Designing a small binder for a DprA winged helix domain

A tryptophan sits in the loop that opens the target's chain, flanked by arginines and prolines. The target is a DprA winged helix domain-containing protein from Chloroflexota, and the sequence here may be just one domain of it. The site combines that loop with helical surfaces bearing a phenylalanine, a methionine, a histidine and several charged residues. Every structure and binding effect described here is computed, and none has been measured.

Target sequence: MPRREWSRPFPEIKAQILRVLQTDTAHSSDTLVQATGLPFEDVISALRMLRHSGELDFEPEWAGEGVMSAAHNVRLREPNPSSQDH

The starting binder, a 75-residue miniprotein: SPPLSLKERILRFLRRIFPASDPSARNYYQIIDEKAGKVSDKRLIGLAREVLFDAFGGSDDFDEFLRELEEAVSQ

Structure prediction before any mutation:
Amino acid sequence: MPRREWSRPFPEIKAQILRVLQTDTAHSSDTLVQATGLPFEDVISALRMLRHSGELDFEPEWAGEGVMSAAHNVRLREPNPSSQDH
Amino acid sequence: SPPLSLKERILRFLRRIFPASDPSARNYYQIIDEKAGKVSDKRLIGLAREVLFDAFGGSDDFDEFLRELEEAVSQ
């Protein structure tokens, strides 16, 4: 049975992604893989978790069956201390 | 006795289904622990579901683990 194997500790993955997103350059999952050198699977998994926790957003591209094949227009979300997701 | 917090219920559940020595499990623990108390309960539960999908999506055990998580968070 598949178990998700991370290449390195999540805080390192998160820090690399967020640092790249602080630039003015438009980003996708592909440009994030290129800029960070992280495995595609780590980038995809981290993007989904960080969107779910409210730290970033993107438009997903699905390959079907809940499999995300790419993320487009990846950007940081502004903090909103008076509201989180409702 | 005081009830367990949502964070404690989720982490207790994850520790039961992941070996403590698994480096991938440590990432999932950190994801939950980092956001507990910093996001709404709804977001934290959704994050726990995403962890299960990432770790066990496509496995025979996934539906059972999802049911167990739902029980843990509803207590």

Each mutant is made from the baseline, the best design so far, and compared with it.

Give a verdict on K35A in the binder: tighter, looser, or same binding?

Prediction: Tighter. In the binder's second helix, K35 lies against target S53 and forms a salt bridge with target E55, but also sits near the positive target K14. Alanine only grazes S53, while binder I31, V39 and L47 gain contacts with target W6, S53 and H52, respectively. Removing repulsion and bulk may be worth more than the salt bridge. K35A joins the baseline.

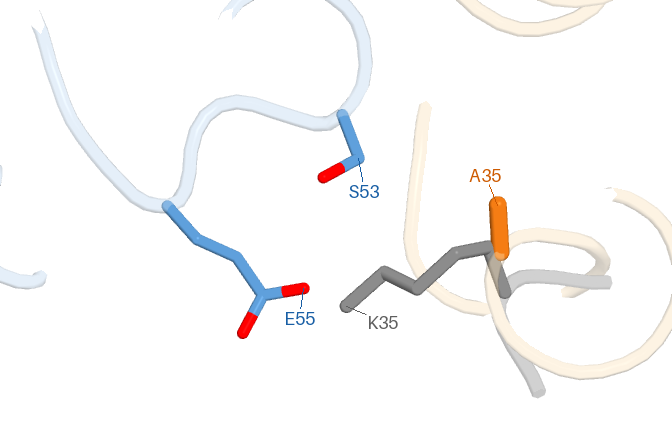
K35A beside target S53 and E55, with the old side chain gray, the new one orange and the target's residues blue. Throughout, dashed lines are the polar contacts of just the one model drawn; only those that persist from model to model count as bonds in the text.

Consider Q30A. Does it raise, lower, or preserve binding to the target?

Prediction: Roughly preserves it. Q30, in the same helix, rests against target P11, whereas alanine makes no lasting contact. Binder E50 also loses a hydrogen bond to target H52. Neither interaction seems essential, and the baseline keeps Q30.

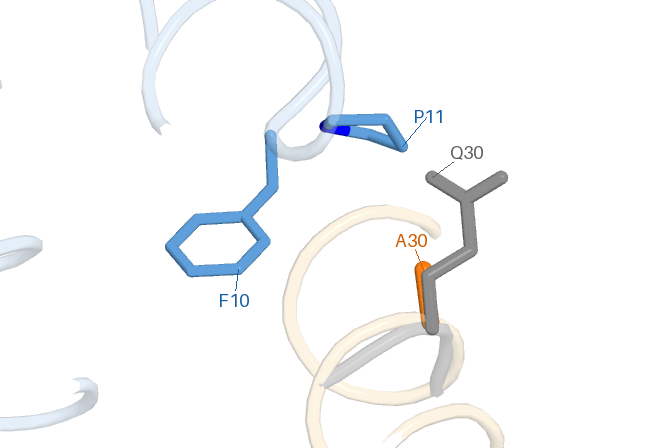
Q30A near target F10 and P11.

Does V51W tend to improve or spoil binding?

Prediction: It spoils it badly. V51, in the binder's third helix, touches target M49. With tryptophan, no reliable bound arrangement emerges. A compact hydrophobic group suits the methionine, and the large indole probably has no room. V51 stays.

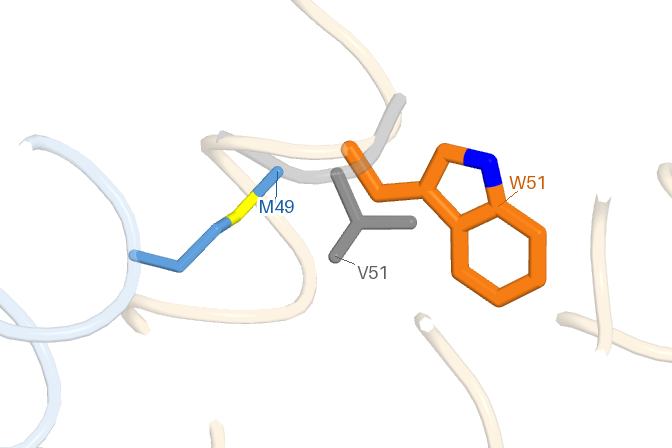
V51W, overlaid on the baseline pose, with target M49.

What is your verdict on Y28F: tighter, looser, or the same?

Prediction: Much looser. From the second helix, Y28 lies against target W6 and M49 and hydrogen-bonds to W6. The mutant cannot be placed on the target with confidence. Phenylalanine keeps the ring and lacks only the hydroxyl, which suggests that the hydrogen bond helps anchor the binder. The tyrosine is retained.

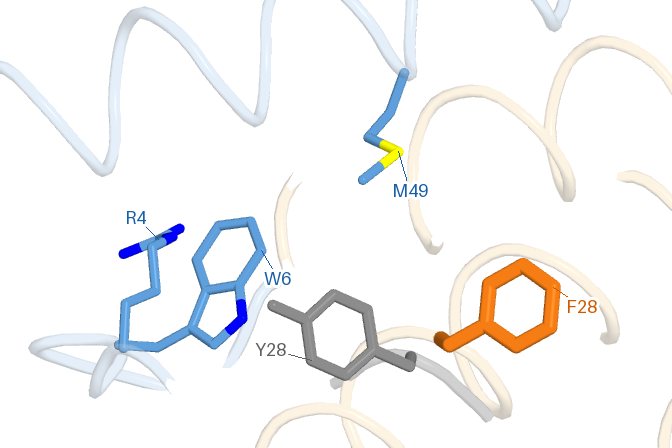
Y28F, overlaid on the baseline pose, with target R4, W6 and M49.

Consider A35D. Does it raise, lower, or preserve binding?

Prediction: Lowers it. Where alanine brushes target S53, aspartate brings a negative charge close to target E55. Binder R43 also loses a hydrogen bond to the backbone of target Q84. With both K14 and E55 nearby on the target, either charge seems to meet repulsion, which would explain why alanine beats both lysine and aspartate. A35 remains.

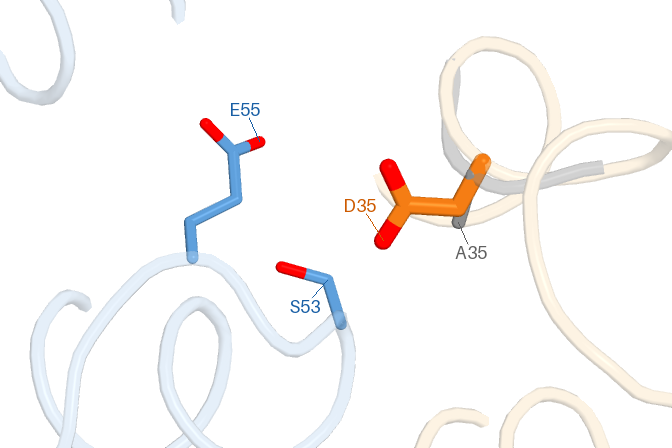
A35D beside target S53 and E55.

Would you expect N27S/Q30N/F56Y to improve or spoil binding?

Prediction: It spoils it severely, leaving no dependable model of the complex. In the baseline's second helix, N27 nestles against target W6, P9 and F10 and hydrogen-bonds to the backbone of R8 and F10, while Q30 meets target P11. F56, in the third helix, skims target R3. Serine may be too short to reproduce the asparagine's bonds, but the mutations cannot be judged separately. None is kept.

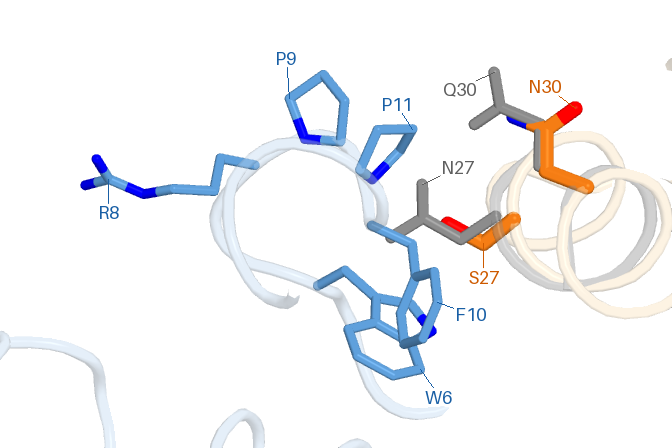
N27S and Q30N, overlaid on the baseline pose, with target W6, R8, P9, F10 and P11.

Give a verdict on V39S: tighter, looser, or same binding?

Prediction: About the same. V39, in the loop between the binder's second and third helices, leans on target S53. Serine makes only faint contact there, and binder R43 loses its bond to target Q84. This spot apparently has little need of a hydrophobic side chain. The baseline is unchanged.

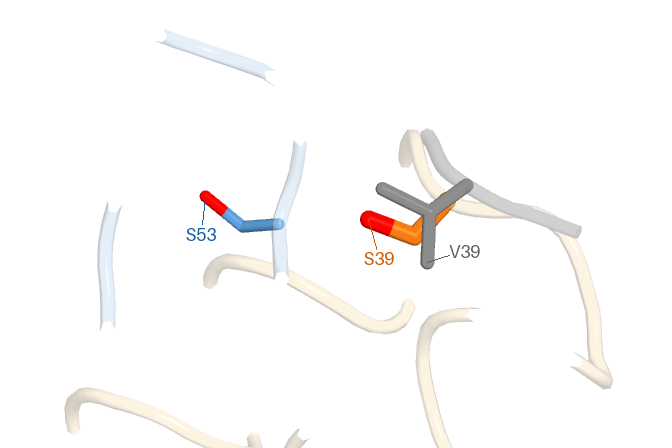
V39S beside target S53.

Now take I31M. Does it raise, lower, or preserve binding?

Prediction: Lowers it sharply. I31, in the second helix, fits against target W6, F10 and M49, and methionine reaches the same residues. Elsewhere, binder F53 loses contact with target R48, and binder R43 with target Q84. These changes do not readily explain so large a drop; perhaps the branched, less flexible isoleucine fits this hydrophobic patch better. I31 stays.

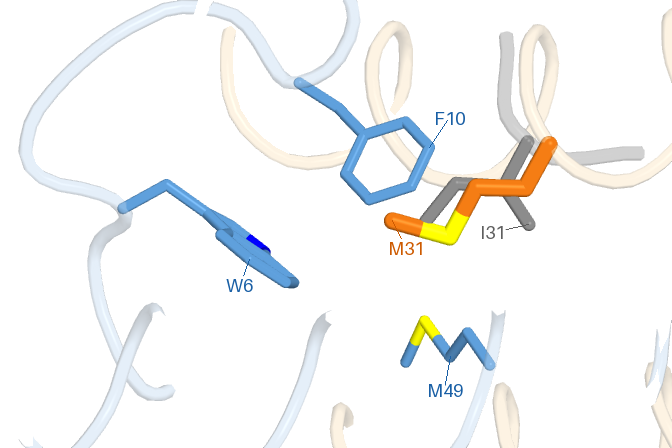
I31M among target W6, F10 and M49.

Does D22E/Y28L/S40L tend to improve or spoil binding?

Prediction: It spoils it badly, and no convincing placement is found. In the baseline's loops, D22 forms a salt bridge with target R3 and S40 grazes target D85. Leucine at binder position 28 has neither the ring nor the hydroxyl that tyrosine presents to target W6. The result is consistent with Y28F, although the loop mutations could contribute too. All three are dropped.

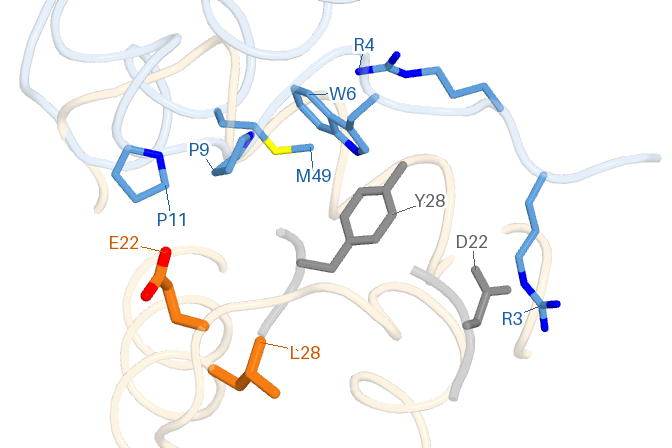
Y28L and D22E, overlaid on the baseline pose, with target residues including R3, W6 and M49.

Your verdict on F18I/D22A/E34D: tighter, looser, or the same?

Prediction: Tighter. In the loop after the binder's first helix, F18 lies against target R3, whereas I18 meets target P2. A22 gives up the salt bridge to R3 and lightly touches target M1 and P2, and binder P23 gains contact with target E5. In the second helix, D34 keeps the salt bridge that E34 makes with target K14, though it sits near the like-charged target E55.

The gain comes despite binder Y28 losing contact with target M49, and binder R43 and E50 losing hydrogen bonds to target Q84 and H52. Nonpolar contact with the start of the target chain may help, but no single mutation can take the credit. All three enter the baseline.

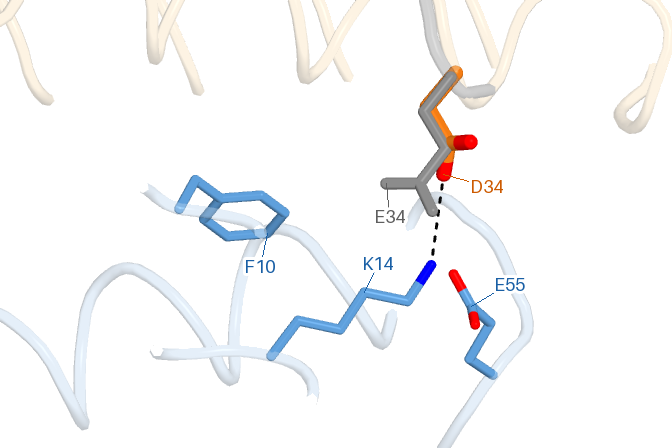
E34D with target F10, K14 and E55.

Consider R43S/A55W/G57W. Does it raise, lower, or preserve binding?

Prediction: Lowers it greatly. In the third helix, R43 hydrogen-bonds to the backbone of target R51 and H52, and serine holds no lasting contact. The backbone of binder A55 bonds to that of target R3, which the loop residue G57 grazes. In the mutant the binder shifts, with W55 against target R8 and P9 and W57 against target F10 and M49. Binder I18 and Y28 lose target P2, and S24 loses its bond to target R4. Added bulk, the missing arginine or both may displace the binder. The baseline stands.

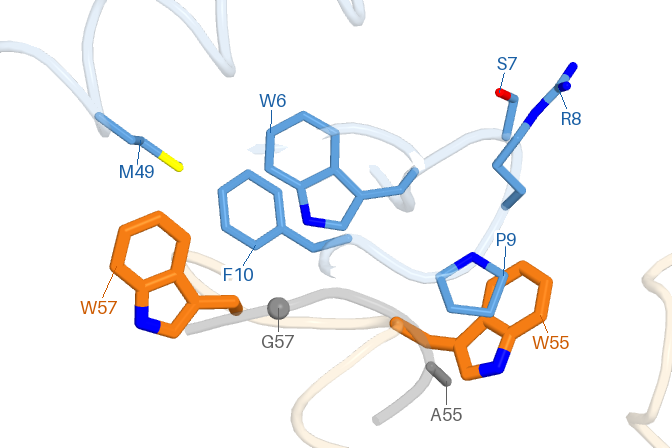
A55W and G57W, with the old binder overlaid on the new pose, near target W6, R8, P9, F10 and M49.

Is I17V/Q30Y/E50P likely to improve or spoil binding?

Prediction: It spoils it considerably. Binder position 17, in the first helix, has no persistent target contact with either side chain. Y30 touches target F10 as well as P11. E50, in the third helix, lies along target R48, M49 and H52 and forms a salt bridge with R48; proline retains only H52. Binder K38 also comes near the like-charged target K14, and binder Y28 and F56 lose target P2 and M1, though G46 gains a backbone bond to target H52. Proline is a plausible culprit, since it removes the charge and tends to disrupt helices, but it is not tested alone. None is carried forward.

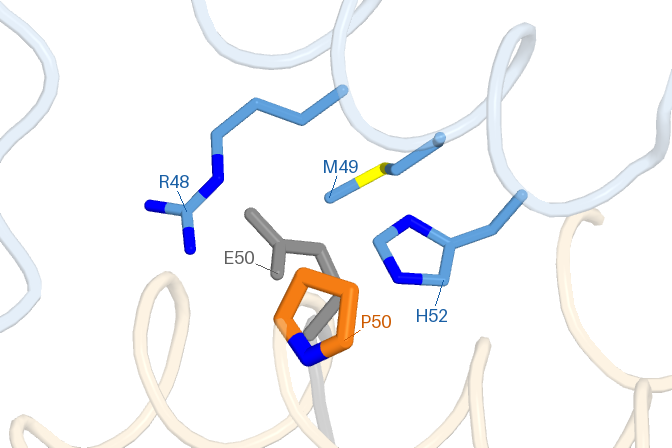
E50P with target R48, M49 and H52.

Give a verdict on E50R: tighter, looser, or same binding?

Prediction: Far looser. The mutant yields no trustworthy bound structure. Arginine replaces the negative partner of target R48 with another positive charge, probably turning attraction into repulsion. Together with the proline-containing mutant, this suggests that the position wants an acid. E50 stays.

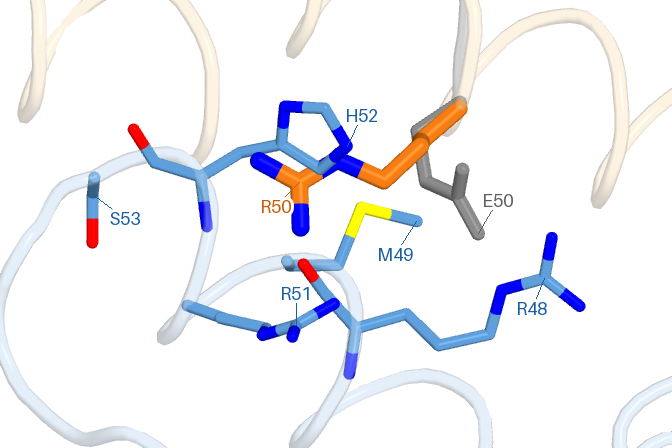
E50R, overlaid on the baseline pose, with target R48, M49, R51, H52 and S53.

Consider G46A. Does it raise, lower, or preserve binding?

Prediction: Raises it. Glycine and alanine at this third-helix position both touch target H52 only lightly. Binder E50 regains its hydrogen bond to H52, and binder S24 settles against target W6 while losing its bond to the backbone of target R4. Alanine favors a helix more than glycine does, so it may work by steadying this part of the binder. G46A joins the baseline.

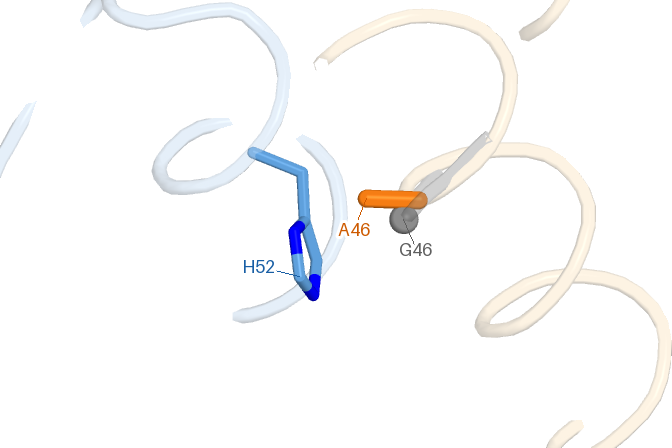
G46A beside target H52.

Does S24Q tend to improve or spoil binding?

Prediction: It tends to spoil it. S24, in the loop before the second helix, touches target W6 and hydrogen-bonds to its backbone. Glutamine touches target E5 and W6 but lacks that bond, and binder A22 loses contact with target P2. The short serine seems better sized to reach the backbone while keeping the loops close. It is retained.

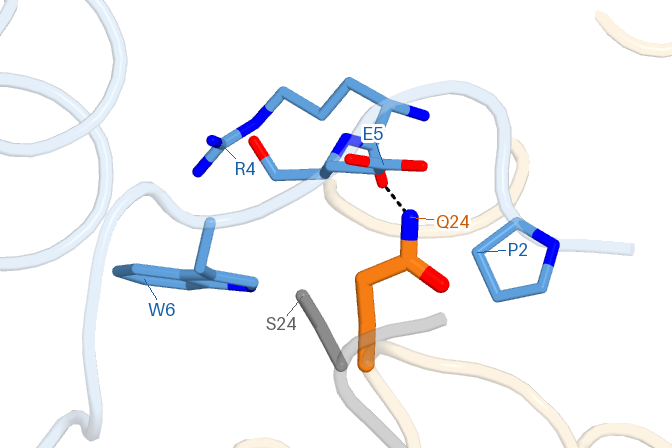
S24Q with target P2, R4, E5 and W6.

What is your verdict on F56S: tighter, looser, or the same?

Prediction: Much looser. From the third helix, F56 rests on target M1, whereas serine only skims target R3. Binder A22 also loses target M1 and P2, and binder S24 no longer sits snugly against target W6. The large nonpolar ring probably helps hold the start of the target chain against the binder. F56 stays.

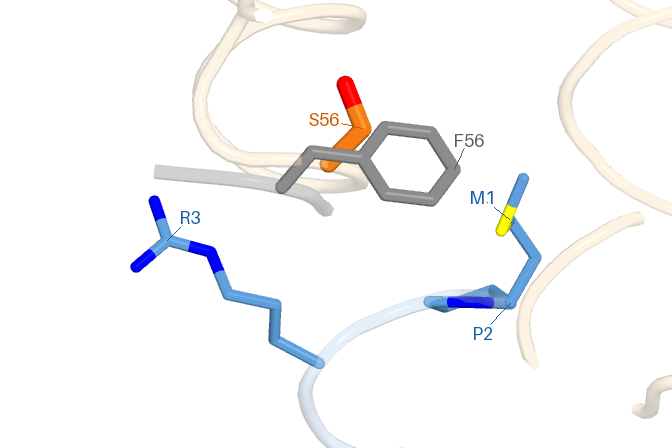
F56S with target M1, P2 and R3.

The best design overall carries F18I/D22A/E34D/K35A/G46A and is predicted to bind far better than the starting design, with a confidently modelled interface.

Final sequence: SPPLSLKERILRFLRRIIPASAPSARNYYQIIDDAAGKVSDKRLIALAREVLFDAFGGSDDFDEFLRELEEAVSQ

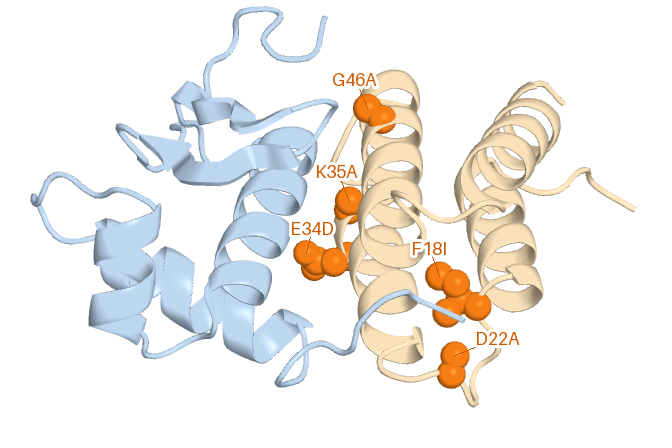
The final complex, with the target pale blue, the binder pale orange and the side chains that differ from the start as orange spheres.

The predictions favor a binder that fits closely against target W6, F10 and M49, with branched hydrophobic side chains at binder positions 31 and 51 and a tyrosine at 28 to hydrogen-bond to W6. They favor short polar residues that reach the backbone of the target's opening loop: binder S24 and, on less direct evidence, N27. Target M1 and P2 appear to suit nonpolar partners, most clearly binder F56, with I18 and A22 supported only as part of a combined change.

On the target's helices, the models favor an acid at binder position 50 facing R48, and they retain one at 34 facing K14. Alanine is preferred at binder positions 35 and 46, while 30 and 39 tolerate smaller side chains. The changes predicted to weaken binding, and so to avoid, include a charge at 35, arginine at 50, tryptophan at 51, methionine at 31, glutamine at 24, and loss of the hydroxyl at 28 or the ring at 56.